A binder for this site on ADP-ribosylation factor-like protein 8B faces a mixed chemical problem. It must cover the oily side chains of the target's first and last helices while accommodating the charged and polar groups around them. All structures and binding effects here are computed, not measured, and may be mistaken.

Target sequence: MLALISRLLDWFRSLFWKEEMELTLVGLQYSGKTTFVNVIASGQFSEDMIPTVGFNMRKVTKGNVTIKIWDIGGQPRFRSMWERYCRGVNAIVYMIDAADREKIEASRNELHNLLDKPQLQGIPVLVLGNKRDLPNALDEKQLIEKMELSAIQDREICCYSISCKEKDNIDITLQWLIQHSKSRRS

Starting design, a 66-residue minibinder: LSEERFERMSPQFRKMLKPFIEVVREMLSGKEADRIIERVADAYDRNEKAGMALMIFYLEKLKENQ

Predicted starting complex, target first:
Amino acid sequence: MLALISRLLDWFRSLFWKEEMELTLVGLQYSGKTTFVNVIASGQFSEDMIPTVGFNMRKVTKGNVTIKIWDIGGQPRFRSMWERYCRGVNAIVYMIDAADREKIEASRNELHNLLDKPQLQGIPVLVLGNKRDLPNALDEKQLIEKMELSAIQDREICCYSISCKEKDNIDITLQWLIQHSKSRRS
Amino acid sequence: LSEERFERMSPQFRKMLKPFIEVVREMLSGKEADRIIERVADAYDRNEKAGMALMIFYLEKLKENQ
């Protein structure tokens, strides 16, 4: 069976098509944005306690899709950059610490403020509630309610509860990103 | 995945999908296999190449989890 899987992979990869998923990753500081990037890039979890200063760009290949990630700083001084880096992307990924219930209102307000920007109209949004491994973490139903995601009707919006630490629901997140891939060239 | 839905797919995609279905049904439970096959078909409906990319993604995951 492994030999058949390897032959299929070799055949499928030989078709030389290129799909790209360009996304901008935003959310409040300490929500786990950079940790998420490390998990999907290498499968390794590390507790990186240092918030991103400004932005970083990463490329990750999954299947025949290159996922280009703009990881934007989450501290208040970097939030003005969010709109700029969200322009023209295939998807916005919004990261939430689902266990930090005191920050949920602020996280909601920043998401809705971002999505009200006219330049970002129609861009699909994936909301990720990180740290589901913690006992007090909000689940998907609670996140949809408290983040008021049902009020967002002008675009595709999806919400998953994930854990970067335990790698819970990372595969369905990658599936969503791959499903929204586009051809690289216009 | 119904026969009707499968037959409406492009000939190129069907050639890839057949052996993919065989692999996932051999290596996973019937429910898990059916879910993955449906997700690939749903991806195809959005973009044929996204369906192909998702097949590669799942084959890589199966190989890793051996």

Mutations are always in the binder, and each candidate is made from the best design so far.

## Candidate 1

Glutamate 64 to leucine replaces a helix 4 residue with no steady target contact. Once it is made, the predicted interaction is preserved. Leucine also finds no partner, which probably explains the tie, and the starting design stays.

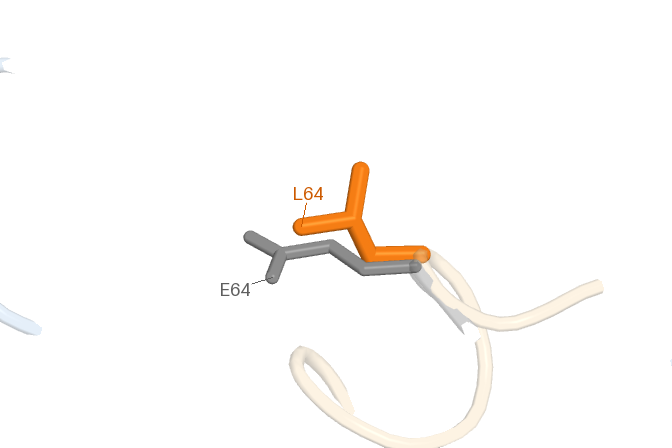
Glutamate 64 to leucine, with no target residue near enough to draw; in close-ups, old side chains are gray, new ones orange and target residues blue. The close-ups each come from a single predicted structure, whose polar contacts are dashed; the text follows the consensus of the predictions, so the two can differ.

## Candidate 2

The mutations are glutamate 26 to arginine (helix 2), arginine 46 to lysine (helix 3) and asparagine 47 to tyrosine (the following loop). The old residues respectively touch target Met1, form a salt bridge with Glu156 and hydrogen-bond to Glu19. Here the mutations raise predicted binding, and all are kept.

Arg26 still touches target Met1, while Lys46 moves to Gln179 and Arg184. Tyr47 hydrogen-bonds to target Glu19 and Ser183 and lies against Ile178, Gln179 and Arg184. Its broad ring plausibly helps, though no mutation is isolated.

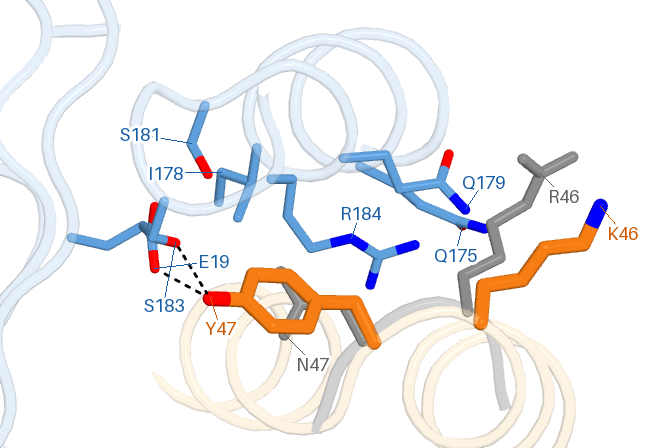
Asparagine 47 to tyrosine and arginine 46 to lysine near target Glu19, Gln179 and Arg184, with the old binder laid onto the new pose.

## Candidate 3

Lysine 46 to arginine accompanies lysine 49 to leucine. Lys46 contacts target Gln179 and Arg184; Lys49, in helix 4, contacts Trp17, the Lys18 backbone and, through a salt bridge, Glu19. Against the best design so far, this variant loses on predicted affinity and is dropped. Arg46 only grazes the target, and Leu49 touches Trp17 and Glu19 without polar bonds. Either change could be responsible.

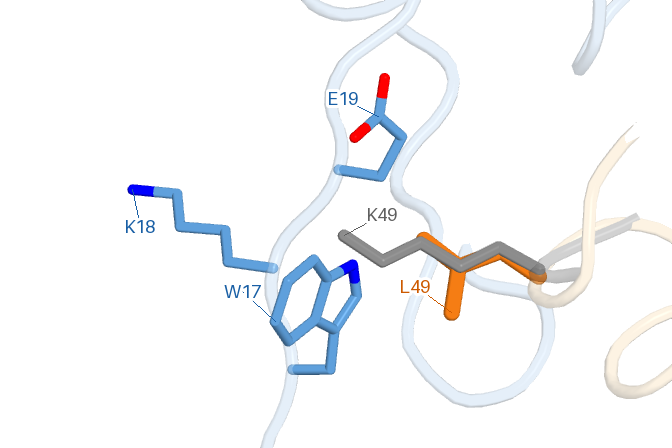
Lysine 49 to leucine beside target Trp17, Lys18 and Glu19.

## Candidate 4

Lysine 49 to alanine shortens the same side chain, which reaches target Trp17, Lys18 and Glu19. Versus the best design so far, this variant is probably the stronger binder in the model, and it is kept. Ala49 still touches target Trp17 and Glu19, and binder Ile56 gains Trp17. The salt bridge seems dispensable, and a small residue may let the helix settle closer.

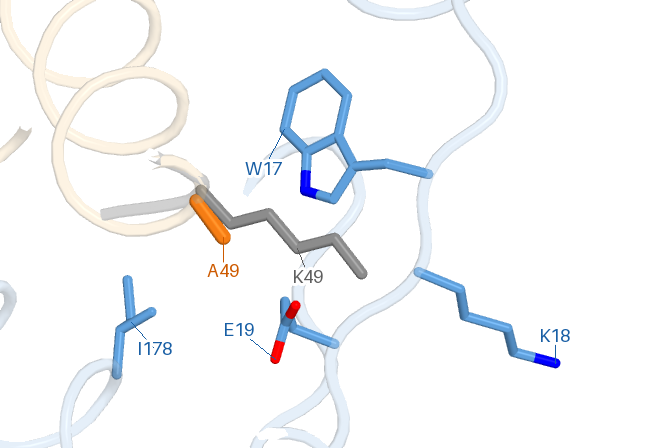
Lysine 49 to alanine near target Trp17 and Glu19.

## Candidate 5

This candidate combines proline 19 to tyrosine, alanine 53 to glycine, phenylalanine 57 to tryptophan and glutamate 64 to glutamine. Pro19 (helix 2) touches target Leu8. In helix 4, Ala53 grazes target Trp17, Val65 and Ile178, Phe57 covers Ile170, Asp171 and Leu174, and Glu64 now pairs with Lys167. Once these mutations are made, the predicted interaction is severely undermined, and none is kept.

Tyr19 adds target Trp11, but Trp57 retains only Asp171 and Gln64 loses its partner. Glycine may also loosen the helix; the causes cannot be separated.

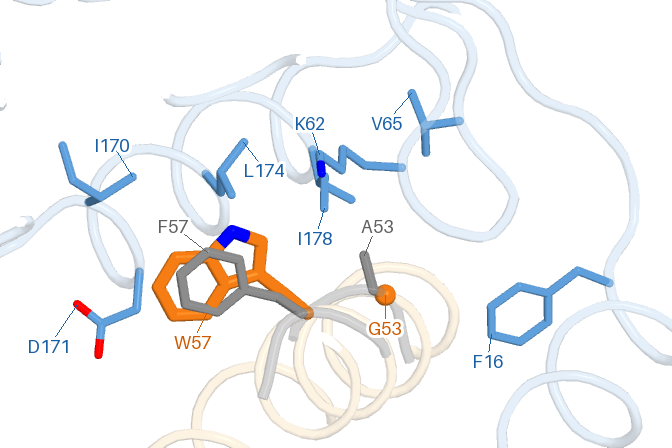
Phenylalanine 57 to tryptophan and alanine 53 to glycine near target Asp171, Leu174 and Ile178.

## Candidate 6

The mutations are lysine 15 to glutamine, methionine 55 to glutamine and glutamate 64 to alanine. Lys15 (helix 2) brushes target Trp11, Met55 (helix 4) rests on Phe12, and Glu64 pairs with Lys167. Here predicted binding falls sharply, and the candidate is dropped. No reliable bound structure emerges, so a polar amide facing target Phe12 is only a suspected cause.

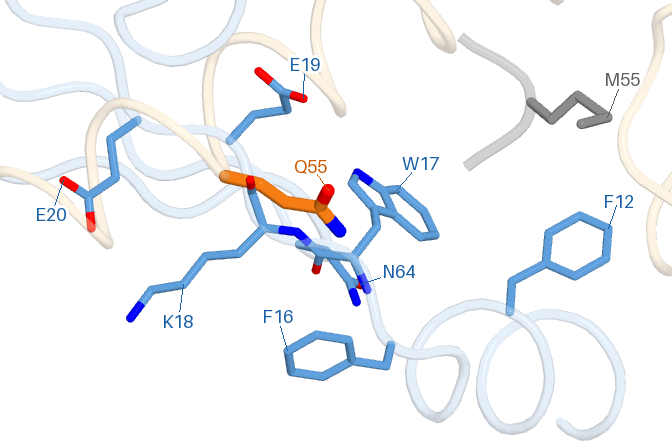
Methionine 55 to glutamine near target Phe12 and Trp17, with the variant laid onto the earlier pose.

## Candidate 7

Tyrosine 47 to phenylalanine removes the hydroxyl from a ring that hydrogen-bonds to target Glu19 and contacts Ile178, Gln179 and Arg184. Against the best design so far, this variant loses heavily on predicted affinity and is rejected. Phe47 touches the same residues without the hydrogen bond, suggesting that the hydroxyl is needed beside the acidic partner.

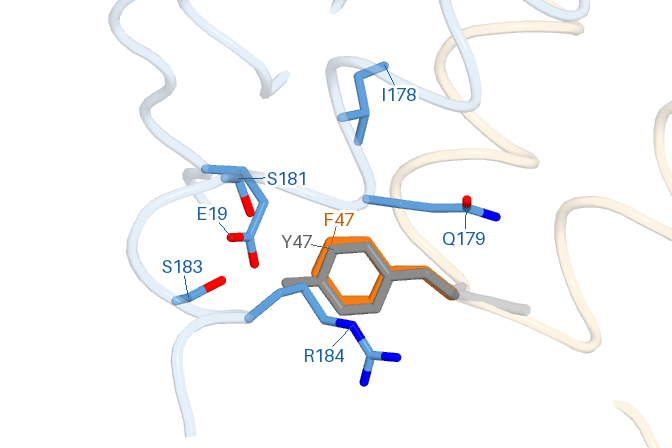
Tyrosine 47 to phenylalanine among target Glu19, Ile178, Gln179 and Arg184.

## Candidate 8

Tyrosine 58 to asparagine alters a helix 4 residue that lies against target Asp171 and hydrogen-bonds to it. This variant is probably a much weaker binder in the model, so tyrosine stays. Asn58 makes no steady contact; although it can donate hydrogen bonds, it appears too short to reach.

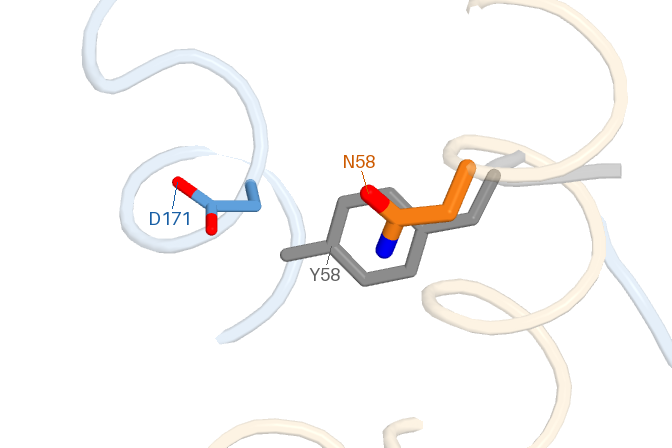
Tyrosine 58 to asparagine opposite target Asp171.

## Candidate 9

Lysine 61 to glutamine changes a helix 4 residue that now only skims target Lys167. Once it is made, the predicted interaction is strengthened, and the mutation is carried forward. Gln61 lightly touches target Gly43 and Lys167, and binder Arg35 gains a salt bridge with target Asp171. Relief of repulsion between the lysines is a likely reason.

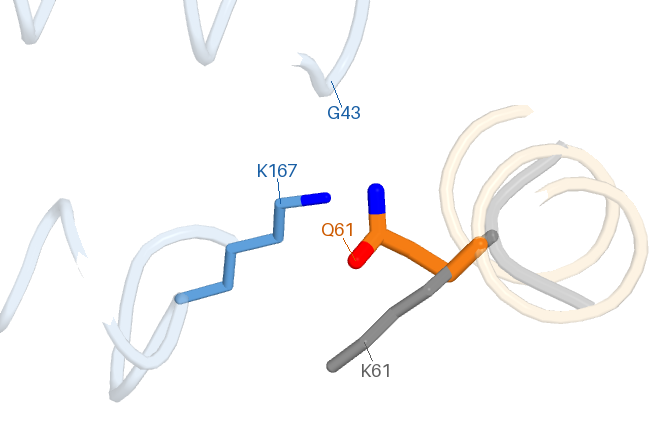
Lysine 61 to glutamine near target Gly43 and Lys167.

## Candidate 10

Proline 19 to alanine joins arginine 26 to glutamate and tyrosine 47 to asparagine. Pro19 touches target Leu8, Arg26 touches Met1, and Tyr47 spans Glu19 and the target's C-terminal end. Here the mutations greatly lower predicted binding and are discarded. Ala19 and Glu26 keep those partners, but Asn47 makes only faint contact. This points to the lost tyrosine without isolating it.

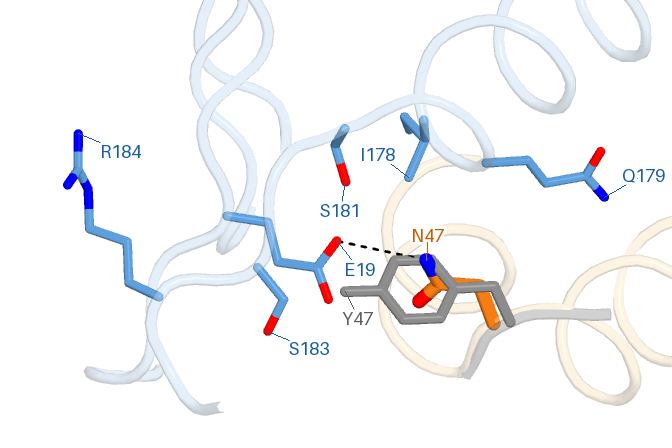
Tyrosine 47 to asparagine near target Glu19, Ile178 and Gln179.

## Candidate 11

The mutations are glutamine 12 to phenylalanine, tyrosine 47 to tryptophan, alanine 50 to lysine and tyrosine 58 to lysine. Gln12 (helix 2) grazes target Leu15, Ala50 (helix 4) touches Ile178, and the tyrosines hydrogen-bond to Glu19 and Asp171 respectively. This variant loses badly on predicted affinity and is set aside. Its placement is too uncertain to assign contacts, but losing the tyrosines or crowding target Ile178 could each contribute.

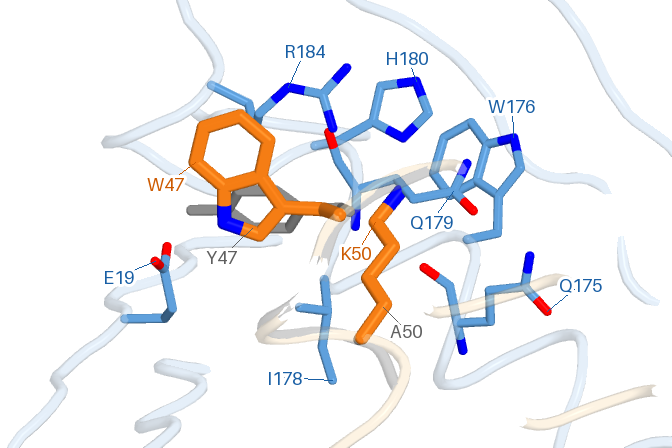
Tyrosine 47 to tryptophan and alanine 50 to lysine near target Glu19 and Ile178, with the variant laid onto the earlier pose.

## Candidate 12

Leucine 54 to valine trims a helix 4 residue resting against target Asp171. Versus the best design so far, this variant is probably the weaker binder in the model, and it is not kept. Val54 retains the contact, but binder Arg35 loses target Asp171, and binder Ala49 and Met52 leave target Trp17. The cost may come from a shift in how the binder sits.

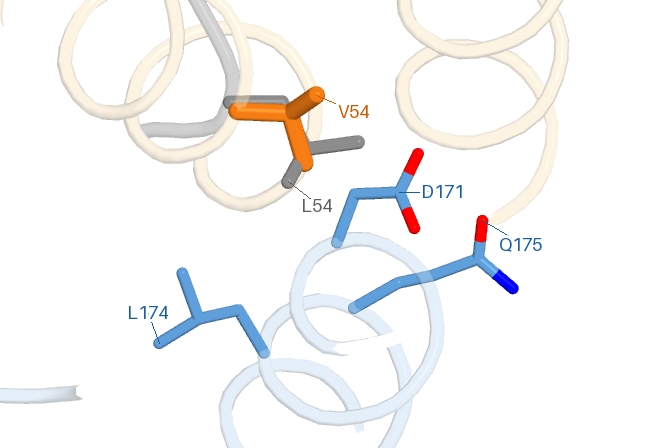
Leucine 54 to valine beside target Asp171, Leu174 and Gln175.

## Candidate 13

This candidate combines lysine 15 to arginine, methionine 52 to isoleucine, phenylalanine 57 to tryptophan and glutamate 64 to leucine. Lys15 brushes target Trp11, Met52 (helix 4) touches Trp17, Phe57 covers Ile170, Asp171 and Leu174, and Glu64 pairs with Lys167. Once these mutations are made, the predicted interaction is strengthened, and all are kept.

Arg15 still brushes target Trp11, Ile52 meets Leu15, and Leu64 meets Gly43. Trp57 spreads across target Val39, Lys167, Ile170 and Asp171, and binder Gln61 hydrogen-bonds to Lys167. Wider nonpolar coverage may explain the gain, but tryptophan also appeared in candidate 5 and cannot take sole credit.

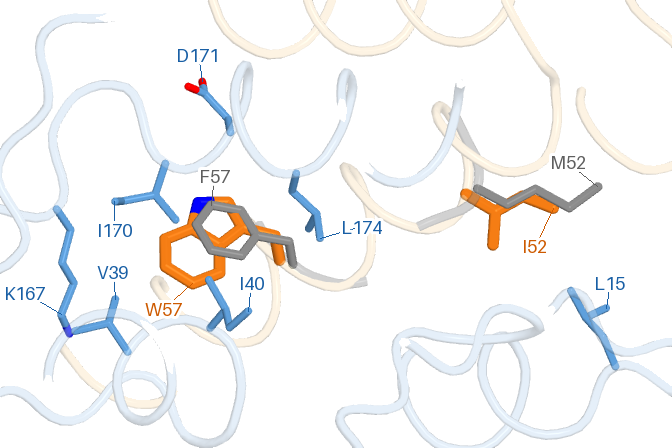
Phenylalanine 57 to tryptophan and methionine 52 to isoleucine near target Leu15, Val39 and Ile170.

## Candidate 14

Proline 19 to serine accompanies leucine 54 to valine. Pro19 touches target Leu8, and Leu54 now touches Asp171, Leu174 and Gln175. Here the pair raises predicted binding and is carried forward.

Ser19 keeps target Leu8, and Val54 keeps only Asp171. Binder Arg39 and the Ala43 backbone gain hydrogen bonds to target Asn169 and Gln175 respectively. Since valine alone was unfavorable in candidate 12, the gain may reflect serine easing helix 2 or the changed surroundings.

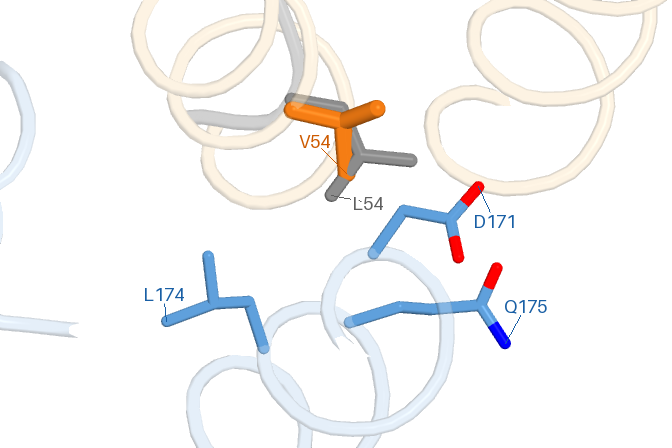
Leucine 54 to valine near target Asp171, Leu174 and Gln175.

## Candidate 15

Tryptophan 57 to isoleucine removes the ring covering target Val39, Lys167, Ile170, Asp171 and Leu174. Against the best design so far, this variant loses heavily on predicted affinity, so tryptophan stays. Ile57 instead contacts target Lys62 and Ile178, and the hydrogen bonds to Asn169 and Gln175 disappear. A compact, branched side chain apparently cannot fill the same space.

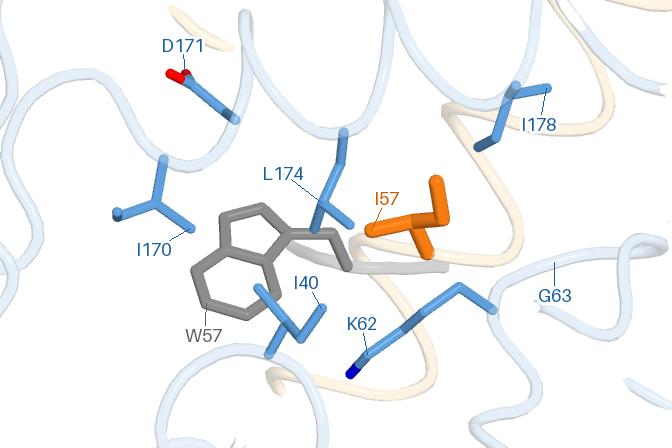
Tryptophan 57 to isoleucine among target Lys62, Ile170, Leu174 and Ile178.

## Candidate 16

Tyrosine 58 to valine replaces the ring and hydroxyl that engage target Asp171. This variant is probably a far weaker binder in the model and is rejected. Like asparagine, valine makes no steady contact, suggesting that this position needs reach as well as a hydrogen-bond donor.

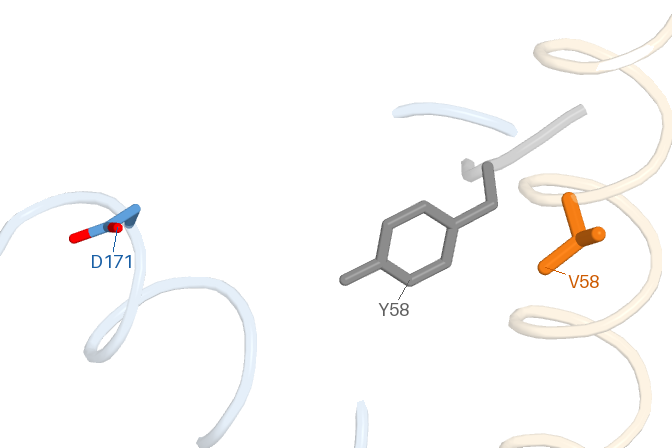
Tyrosine 58 to valine opposite target Asp171.

## Candidate 17

Valine 23 to proline changes a helix 2 residue touching target Met1, Leu4 and Ile5. Once it is made, the predicted interaction is about the same, and valine stays. Pro23 touches target Leu4 and Leu8, perhaps trading one nonpolar contact patch for another.

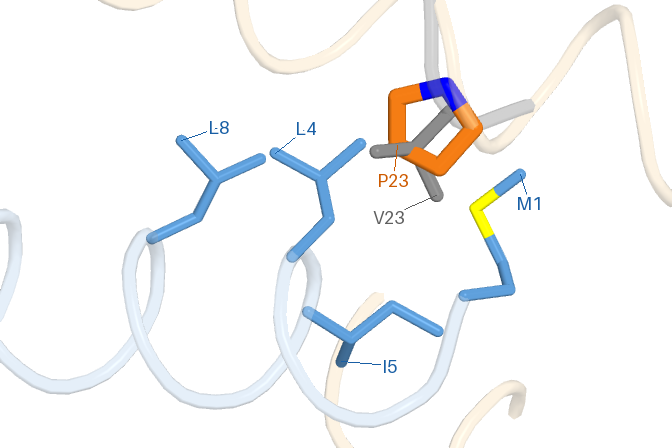
Valine 23 to proline beside target Met1, Leu4, Ile5 and Leu8.

## What the predictions favor

The best design overall is candidate 14, which accumulates the mutations of candidates 2, 4, 9, 13 and 14. It has a confidently modelled interface and is predicted to bind far better than the starting design.

Final sequence: LSEERFERMSPQFRRMLKSFIEVVRRMLSGKEADRIIERVADAYDKYEAAGIAVMIWYLEQLKLNQ

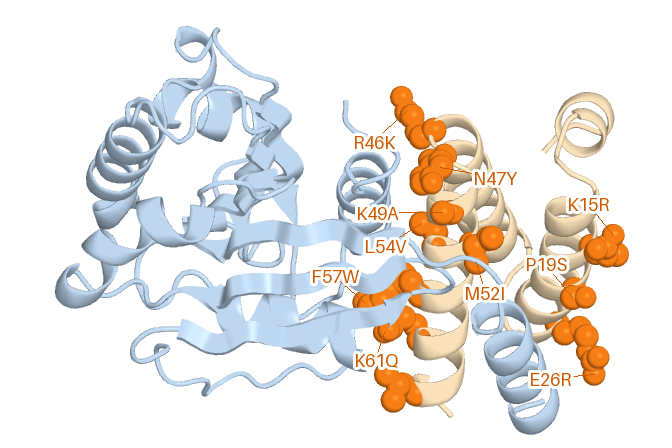
The final complex, with the target pale blue, the binder pale orange and side chains that differ from the start as orange spheres.

The predictions favor a nonpolar face against the target's first helix, supplied by binder Met16, Val23, Met27, Met55, Ile56 and Leu59, although most of these were never varied. The clearest preferences are aromatic: tyrosine at binder position 47 for target Glu19, tyrosine at 58 for Asp171, and a large ring at 57 over Val39, Ile170 and Leu174.

At the binder's rim, alanine at 49 and neutral glutamine at 61 are favored over lysine, while the value of valine at 54 appears to depend on context. The changes to avoid are removing the hydroxyl at 47, shortening the side chains at 57 or 58, and placing positive charge beside target Lys167.